The starting design is an antibody Fv set against a beta-hydroxyacyl-ACP dehydratase, possibly a single domain of it, from unclassified Nitrosomonadales.

Target sequence: MTELKFQFPANHPCAAGHFPGNPIIPGALLLDHALACIAADLSIHNAVWHVKSAKFPQPARPGDEIFAKYTFSPGGEIRFECAVSGNKVLSGIARNQPATGAGLKL

Starting Fv: VH: QVQLVQSGAEVKKPGASVKLSCKASGYNFTDYLIHWVRQAPGQSLEWLGWILFRYNATQYSQKFQDRVTITRDTSARTSYMELSSLRSGDTAVYFCARPKGLGNIKGLGYWGKGTLVTVSS VL: DIQMTQSPDSLAVSLGERATINCKSSQSVFFSYLQKNFLAWYQQKPGQPPKVLIYWASTRASGVPDRFSASGSGTDFTLTISSLQAADVAVYYCHQQYLGRGTFGQGTKVEIK

Co-folded model of the target and the binder:
Amino acid sequence: MTELKFQFPANHPCAAGHFPGNPIIPGALLLDHALACIAADLSIHNAVWHVKSAKFPQPARPGDEIFAKYTFSPGGEIRFECAVSGNKVLSGIARNQPATGAGLKL
Amino acid sequence: QVQLVQSGAEVKKPGASVKLSCKASGYNFTDYLIHWVRQAPGQSLEWLGWILFRYNATQYSQKFQDRVTITRDTSARTSYMELSSLRSGDTAVYFCARPKGLGNIKGLGYWGKGTLVTVSS
Amino acid sequence: DIQMTQSPDSLAVSLGERATINCKSSQSVFFSYLQKNFLAWYQQKPGQPPKVLIYWASTRASGVPDRFSASGSGTDFTLTISSLQAADVAVYYCHQQYLGRGTFGQGTKVEIK
Repeated sequence: MTELKFQFPANHPCAAGHFPGNPIIPGALLLDHALACIAADLSIHNAVWHVKSAKFPQPARPGDEIFAKYTFSPGGEIRFECAVSGNKVLSGIARNQPATGAGLKL
Repeated sequence: QVQLVQSGAEVKKPGASVKLSCKASGYNFTDYLIHWVRQAPGQSLEWLGWILFRYNATQYSQKFQDRVTITRDTSARTSYMELSSLRSGDTAVYFCARPKGLGNIKGLGYWGKGTLVTVSS
Repeated sequence: DIQMTQSPDSLAVSLGERATINCKSSQSVFFSYLQKNFLAWYQQKPGQPPKVLIYWASTRASGVPDRFSASGSGTDFTLTISSLQAADVAVYYCHQQYLGRGTFGQGTKVEIK
């Protein structure tokens, strides 16, 4: 498995108004950032992902160090997990999807 | 035009830490990786790690992961590389570099001038 | 990490003659999804940072003269200088960037015979 780390700033506005005093990162935002970091590692520009599954077993919070692990298949499918302090906060399966009417951009 | 401006030379004793800076200008710096690479006198280049500013995402060389920390200050357009527990073998020129394209493709096309770190007792 | 081994460590070539440098990786740097070898060649002169010559194993970077060419795939790669000039005296490095964890070869010093 390939491993990388990413982090939201402790004062990230994603929790404003929704969870005052105990902010969490919304699942969709966490997923978007995880896939963006994986796409950068894979050198896939302007990646469009078809998300086959995504699960959020526990919340991640602004300021957490988030460790992502993934495996990549030759068919363009990734299996990935994110953890904070050893506790899983995201797991999923996604496939890189060609843009409609256009090929894979390099 | 793309520029990477690095901090000045440093002299350190064994056991100390050093924190070097690399200021980026002339491009949309949040979307490009910054790599840190070093070269000891008369030796090959050694990759230390990279940072992607937008997500504060990092990846490190296995050799250096226990001693290197790469950070950034987005408002200052600056990446930092800190190397701890210095030893004489850490004497080197330390470069920051940016790929020609997004992600890790098309090679490292833009380089800072390098920062000499000398570790001596 | 993927180990990169260059040969020779140094070579001396007469002006106008061909210089050939080989590079081997400990595992394939061919990314089948993108159909690219993530292999680059750099030139470094004393007191200067490296300069990228070739990326994707065979694509010349902008501004690099035609006398520089490169080939190879998977684990075996070659850089060729078809007619050596005085300005080509330097150390040359191969570099892989497969899956982000880049490593360099040990370098090949090219001198005028």

Numbering runs sequentially along each chain. Heavy-chain CDR-H2 lies along the target's strand and loop at E3 to Q7, and against its helix at H33 to D41. CDR-H3 meets the target loop at S43 and H45, while light-chain CDR-L1 covers target L42, I44, F72 and N96. All structures and effects here are computed predictions and may not reflect real binding.

## Mutant 1

The pair light-chain Y33->T and F38->Y is predicted to be affinity-reducing. In CDR-L1, the tyrosine at 33 rests against target I44, F72 and G76 and hydrogen-bonds to N96, whereas threonine only grazes F72 and N96. The new tyrosine at 38 adds a hydrogen bond to the target's L42 backbone, apparently too little compensation.

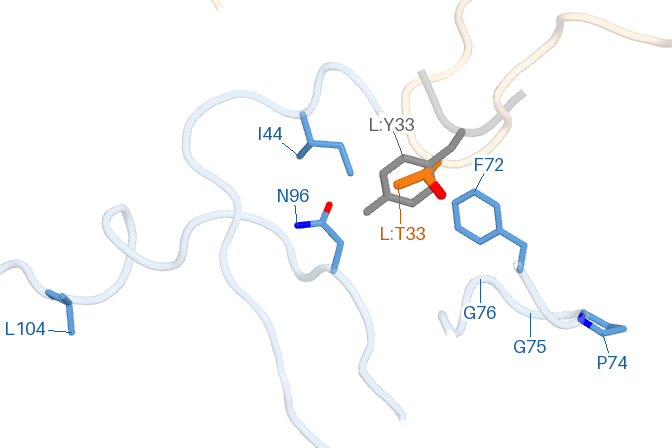
Light-chain Y33->T near target I44, F72, G76 and N96, with the old side chain gray, the new one orange and target residues blue. The close-ups each come from a single predicted structure, whose polar contacts are dashed; a bond that most other predictions lack is treated as absent in the text.

## Mutant 2

For heavy-chain L102->E, the predicted binding verdict is much worse. This CDR-H3 leucine lies against target H45 and hydrogen-bonds to it through its own backbone. With glutamate, the complex cannot be placed reliably, so no contacts are available to explain the loss.

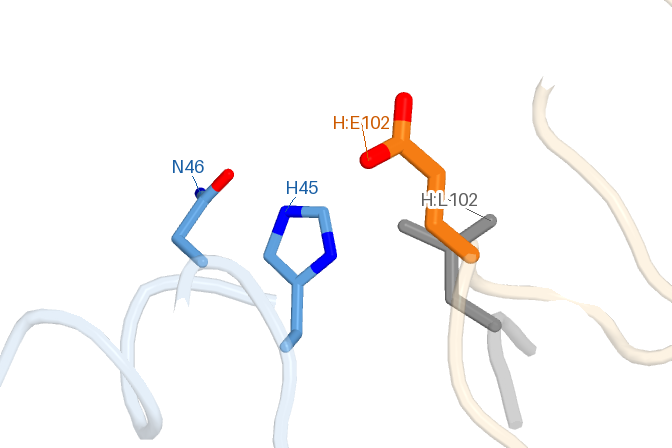
Heavy-chain L102->E near target H45 and N46.

## Mutant 3

Once light-chain F31->Y is in the sequence, expected affinity is far lower. The phenylalanine sits against target L42 and F72, and the mutant has no dependable binding mode. Tyrosine adds only a hydroxyl, which may be costly to bury in this greasy patch.

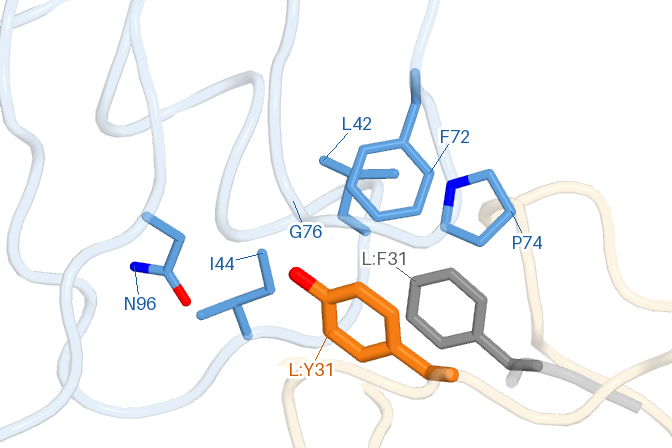
Light-chain F31->Y near target L42, I44 and F72.

## Mutant 4

Light-chain Y33->Q with F38->L is classed as affinity-enhancing in the prediction. Glutamine keeps contact with target F72 and G76 and hydrogen-bonds to both the side chain and backbone of N96, plausibly because it has reach that threonine lacks. The leucine gives up contact with target S43. Light-chain S32 gains a hydrogen bond to the target's P74 backbone, while heavy-chain L102 loses its bond to H45. Neither substitution is isolated, and both enter the parent sequence.

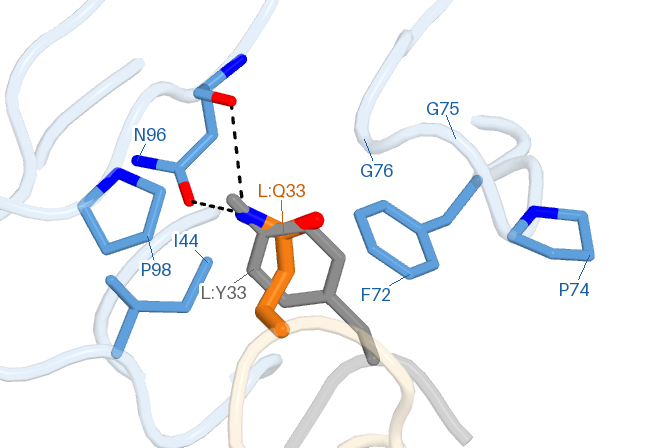
Light-chain Y33->Q near target F72, G76 and N96.

## Mutant 5

Heavy-chain L52->I with light-chain Y98->R worsens predicted binding. Either residue at 52 just brushes target A40. In CDR-L3, arginine trades a faint contact with target F72 for a hydrogen bond to the L42 backbone. Light-chain F31 leaves target L42 and F72, and heavy-chain L102 leaves H45, losses that may outweigh the small gains elsewhere.

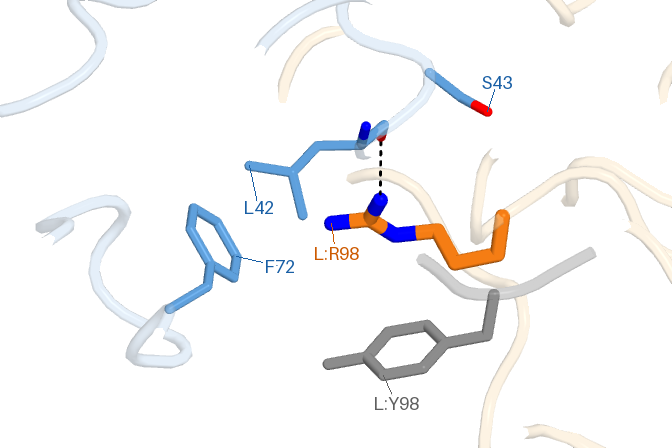
Light-chain Y98->R near target L42, S43 and F72.

## Mutant 6

With heavy-chain Y55->Q in place, affinity is expected to fall sharply. This CDR-H2 tyrosine covers target H33, A36 and C37 and shares a backbone hydrogen bond with Q7. The mutant yields no trustworthy complex, suggesting that a flexible amide cannot replace a broad ring on this helix face.

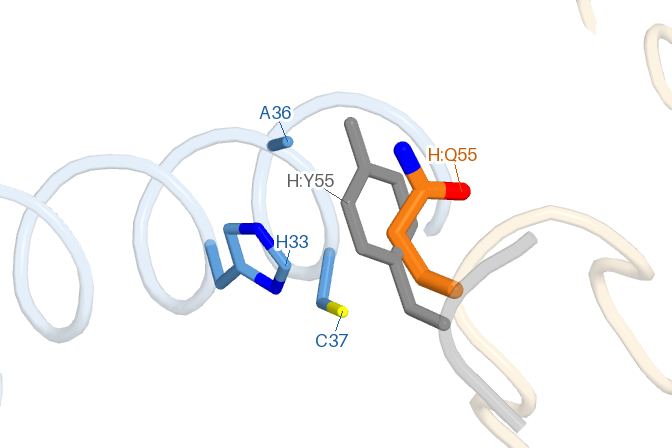
Heavy-chain Y55->Q, laid onto the earlier design's pose, near target H33, A36 and C37.

## Mutant 7

Heavy-chain Q59->K is predicted to be strongly affinity-enhancing. In the parent sequence, this CDR-H2 glutamine hydrogen-bonds to target D41 and the E3 backbone. Lysine instead forms a salt bridge with D41 and lays its chain against T2 and L4. Pairing opposite charges while adding nonpolar contact probably explains the gain, and the lysine is carried forward.

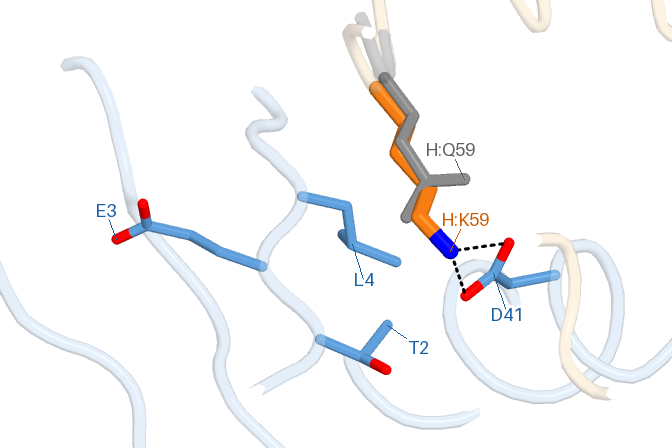
Heavy-chain Q59->K near target T2, E3, L4 and D41.

## Mutant 8

For heavy-chain L102->E in the new parent sequence, predicted binding holds steady. Glutamate lies against target H45 as leucine does and adds a hydrogen bond, but is not adopted here. The contrast with mutant 2 shows that an effect can depend on its background; perhaps a firmer hold elsewhere now accommodates the charge.

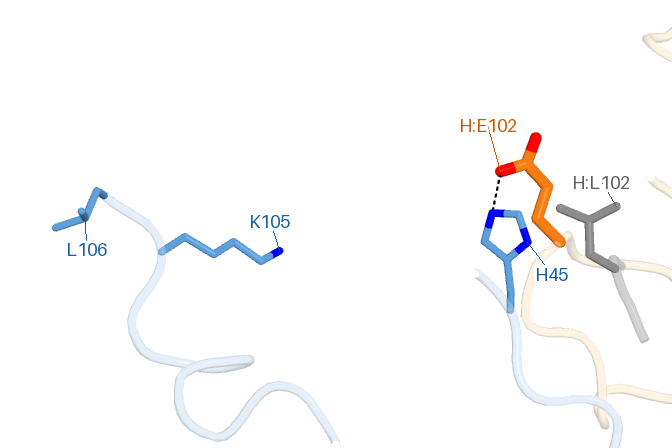
Heavy-chain L102->E near target H45, K105 and L106.

## Mutant 9

Once heavy-chain G101->N and K106->R and light-chain F31->G are introduced, expected affinity is about unchanged. In CDR-H3, asparagine grazes target L106 and arginine adds a hydrogen bond to its backbone. Glycine abandons target I44 and F72, though light-chain Q33 picks up I44. Gains may offset losses, but the ring at 31 appears dispensable in this combination. The parent sequence stays.

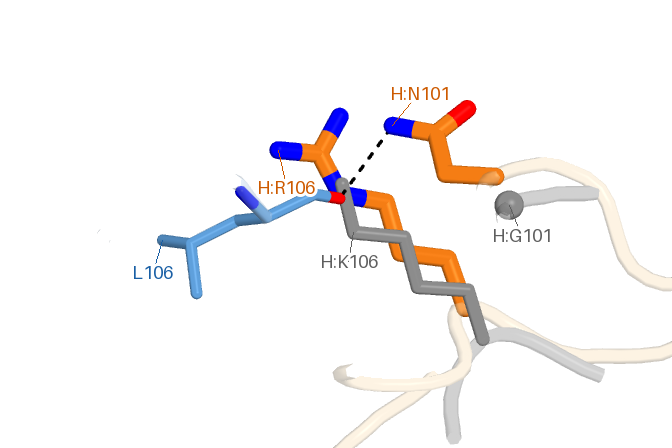
Heavy-chain K106->R and G101->N near target L106.

## Mutant 10

The combination of heavy-chain L33->I and N104->I with light-chain S32->P is predicted to be affinity-reducing. The CDR-H1 isoleucine at 33 gains contact with target A40 and H45, but position 104 loses its backbone hydrogen bond to S43, and proline loses serine's bond to the P74 backbone. The binder also shifts, and light-chain L99 leaves target F72, so no single cause stands out.

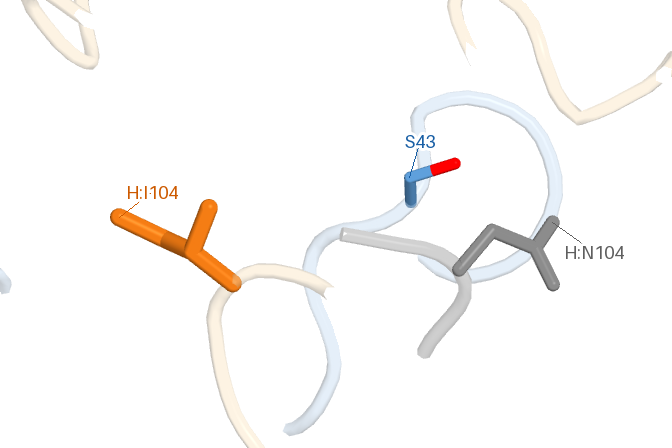
Heavy-chain N104->I near target S43, with the old binder laid onto the new pose.

## Mutant 11

For heavy-chain L52->K with light-chain F31->E, the predicted verdict is much weaker binding. The leucine only skims target A40, while the phenylalanine rests on I44 and F72. No reliable arrangement emerges for the mutant. A carboxylate in that hydrophobic patch is a plausible cause, although the lysine may contribute.

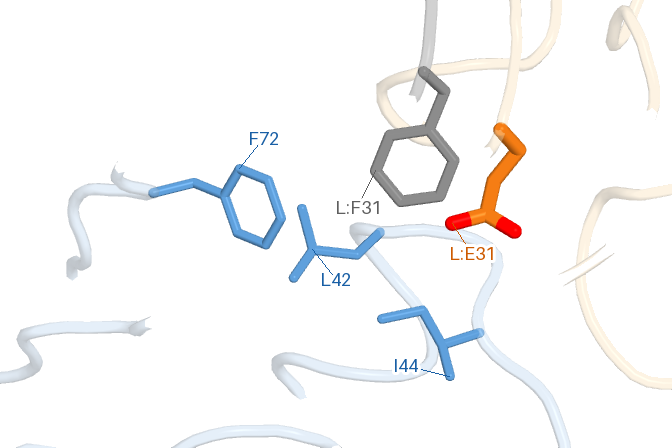
Light-chain F31->E near target L42, I44 and F72.

## Mutant 12

With heavy-chain A57->M and T58->I and light-chain S32->T, expected affinity drops steeply. Methionine adds target L4 to alanine's contacts with F6 and C37, and isoleucine keeps the backbone pairing with K5. However, heavy-chain W50 loses target L4 and its hydrogen bond to D41, and the threonine at 32 loses the bond to P74. Extra bulk in CDR-H2 may displace the tryptophan.

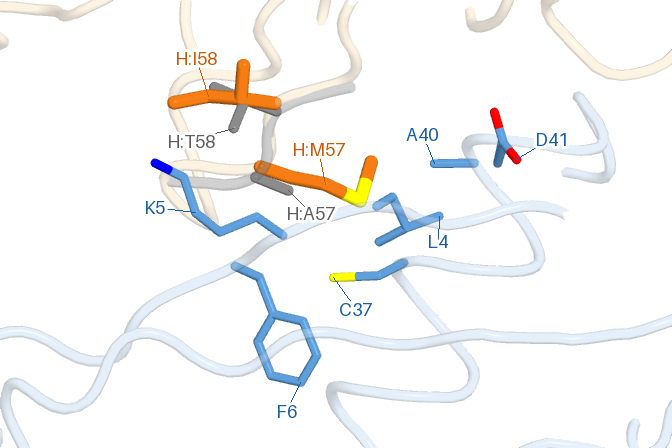
Heavy-chain A57->M and T58->I near target L4, K5, F6, C37 and D41.

## Mutant 13

Heavy-chain Y55->L and T58->E with light-chain Q33->S make a mutant predicted to be affinity-reducing. Leucine still covers the target helix, but the backbone pairing with Q7 passes to heavy-chain N56. Glutamate gains a salt bridge with target K5. Serine, seemingly too short, loses glutamine's hold on target F72 and G76. A new salt bridge does not guarantee a net gain.

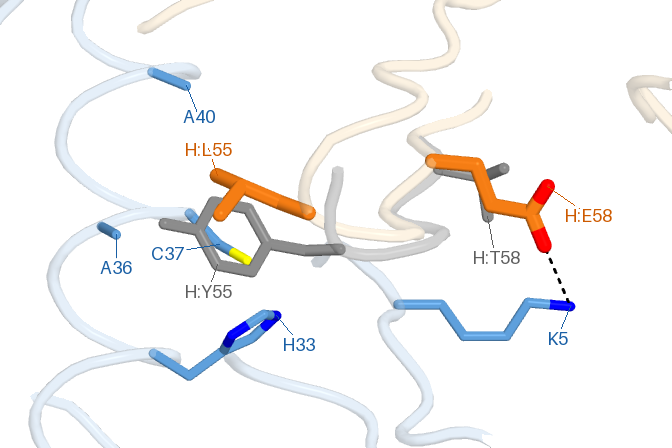
Heavy-chain Y55->L and T58->E near target K5, H33, A36 and C37.

## Mutant 14

Heavy-chain L102->E and I105->A with light-chain S32->D improve predicted binding. Glutamate keeps the contact with target H45, while alanine gives up a backbone hydrogen bond and most contact with S43. Aspartate settles against target P74 and hydrogen-bonds to the G75 backbone, and light-chain Q33 gains I44. A better CDR-L1 fit is a possible explanation, though the aspartate is never tested alone. All three join the parent sequence.

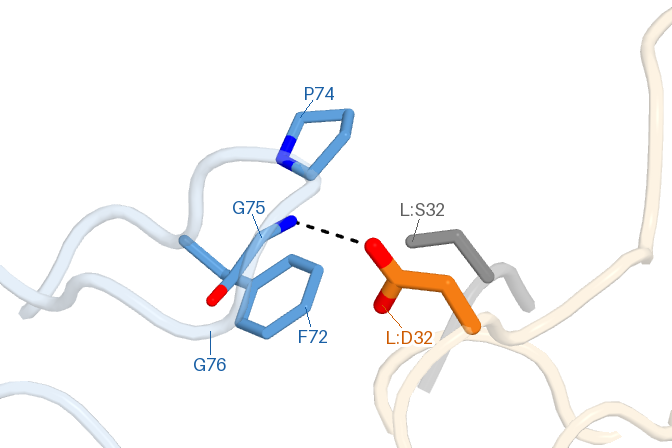
Light-chain S32->D near target P74, G75 and G76.

## Mutant 15

Once light-chain G100->H is in the sequence, affinity is expected to stay about level. This CDR-L3 glycine shares a backbone hydrogen bond with target D41, and histidine replaces it with packing against the same residue. The exchange appears even, and the glycine is retained.

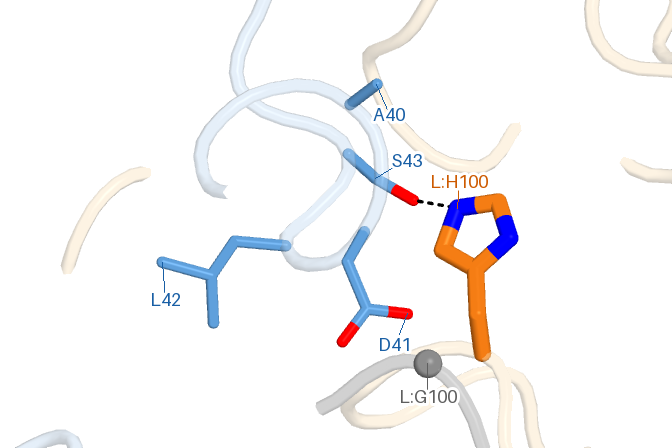
Light-chain G100->H near target A40, D41 and L42.

## Mutant 16

The prediction classes heavy-chain W50->G with T58->I as affinity-reducing. Tryptophan lies against target L4 and D41 and hydrogen-bonds to D41, all of which glycine forfeits. Isoleucine adds contact with target K5, but heavy-chain A57 loses F6. The missing ring is the likelier cause, although T58->I also appears in mutant 12 and cannot be cleared.

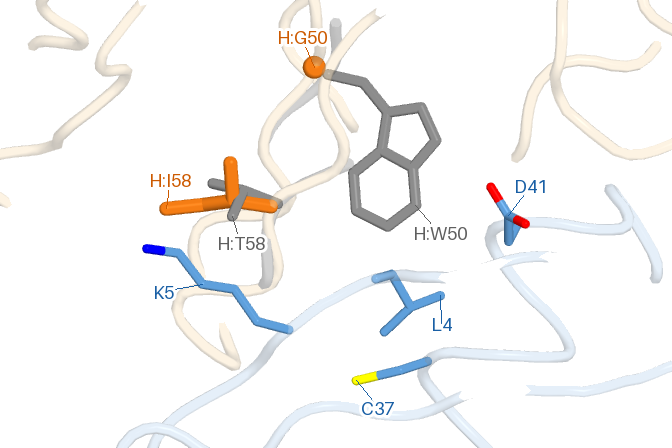
Heavy-chain T58->I and W50->G near target L4, K5, C37 and D41.

## Mutant 17

For heavy-chain L33->Y with light-chain F31->D and Y98->W, predicted binding is far worse. The original residues at 33 and 98 make only glancing contact with target A40 and F72, respectively, whereas the phenylalanine nestles among L42, I44 and F72. The mutant's placement is uncertain. Charge at 31 is again suspect, but the larger rings could also crowd the interface.

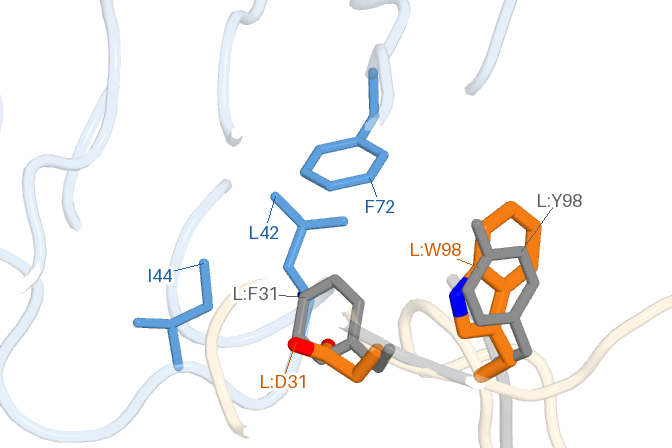
Light-chain F31->D and Y98->W, laid onto the earlier design's pose, near target L42, I44 and F72.

## Mutant 18

With heavy-chain Y55->L and A57->I and light-chain D32->E, expected affinity is much lower. Leucine now only grazes target A36, isoleucine loses F6, and glutamate loses the hydrogen bond to G75. Heavy-chain W50 and N56 also lose their bonds to target D41 and Q7. Since leucine covers the helix in mutant 13, the added bulk at 57 may be unseating the loop.

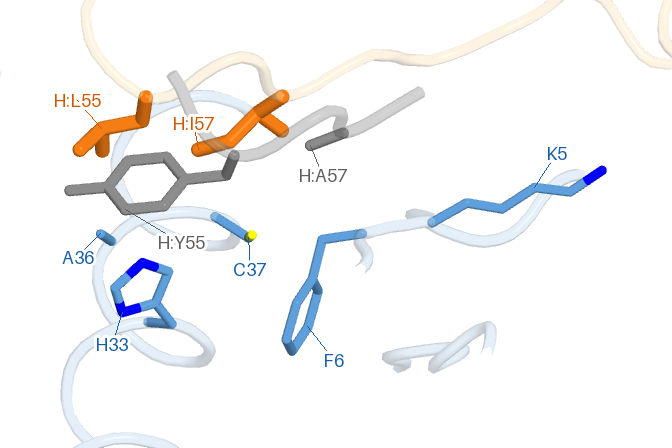
Heavy-chain Y55->L and A57->I near target F6, H33, A36 and C37.

## What the target asks of a binder

The best design is mutant 14, with heavy-chain Q59->K, L102->E and I105->A and light-chain S32->D, Y33->Q and F38->L. Its interface is modelled with confidence, and its predicted binding is far better than the starting design's.

Final Fv: VH: QVQLVQSGAEVKKPGASVKLSCKASGYNFTDYLIHWVRQAPGQSLEWLGWILFRYNATKYSQKFQDRVTITRDTSARTSYMELSSLRSGDTAVYFCARPKGEGNAKGLGYWGKGTLVTVSS VL: DIQMTQSPDSLAVSLGERATINCKSSQSVFFDQLQKNLLAWYQQKPGQPPKVLIYWASTRASGVPDRFSASGSGTDFTLTISSLQAADVAVYYCHQQYLGRGTFGQGTKVEIK

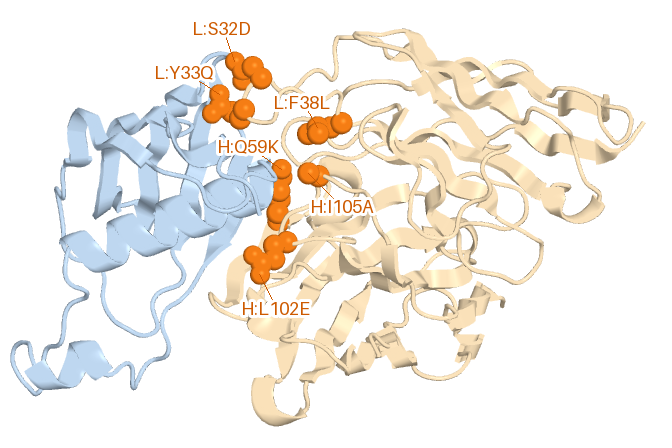
The final complex, with the target pale blue, the binder pale orange and side chains that differ from the start as orange spheres.

In the heavy chain, the predictions favor lysine at 59 to pair with target D41, the clearest single gain. They also favor tryptophan at 50 against target L4 and D41, tyrosine at 55 over the helix, a small residue at 57, and intact backbone pairing with target K5 and Q7. Position 102 accepts leucine or, in the later backgrounds, glutamate beside target H45.

In the light chain, they favor phenylalanine at 31 against target L42, I44 and F72, aspartate at 32 beside P74 and G75, and a long polar side chain at 33 that reaches N96. The preferences at 32 and 33 rest on combined substitutions and are less certain.

The predictions argue against a hydroxyl or negative charge at light-chain 31, short side chains at light-chain 33, bulk at heavy-chain 57, and removal of the rings at heavy-chain 50 and 55.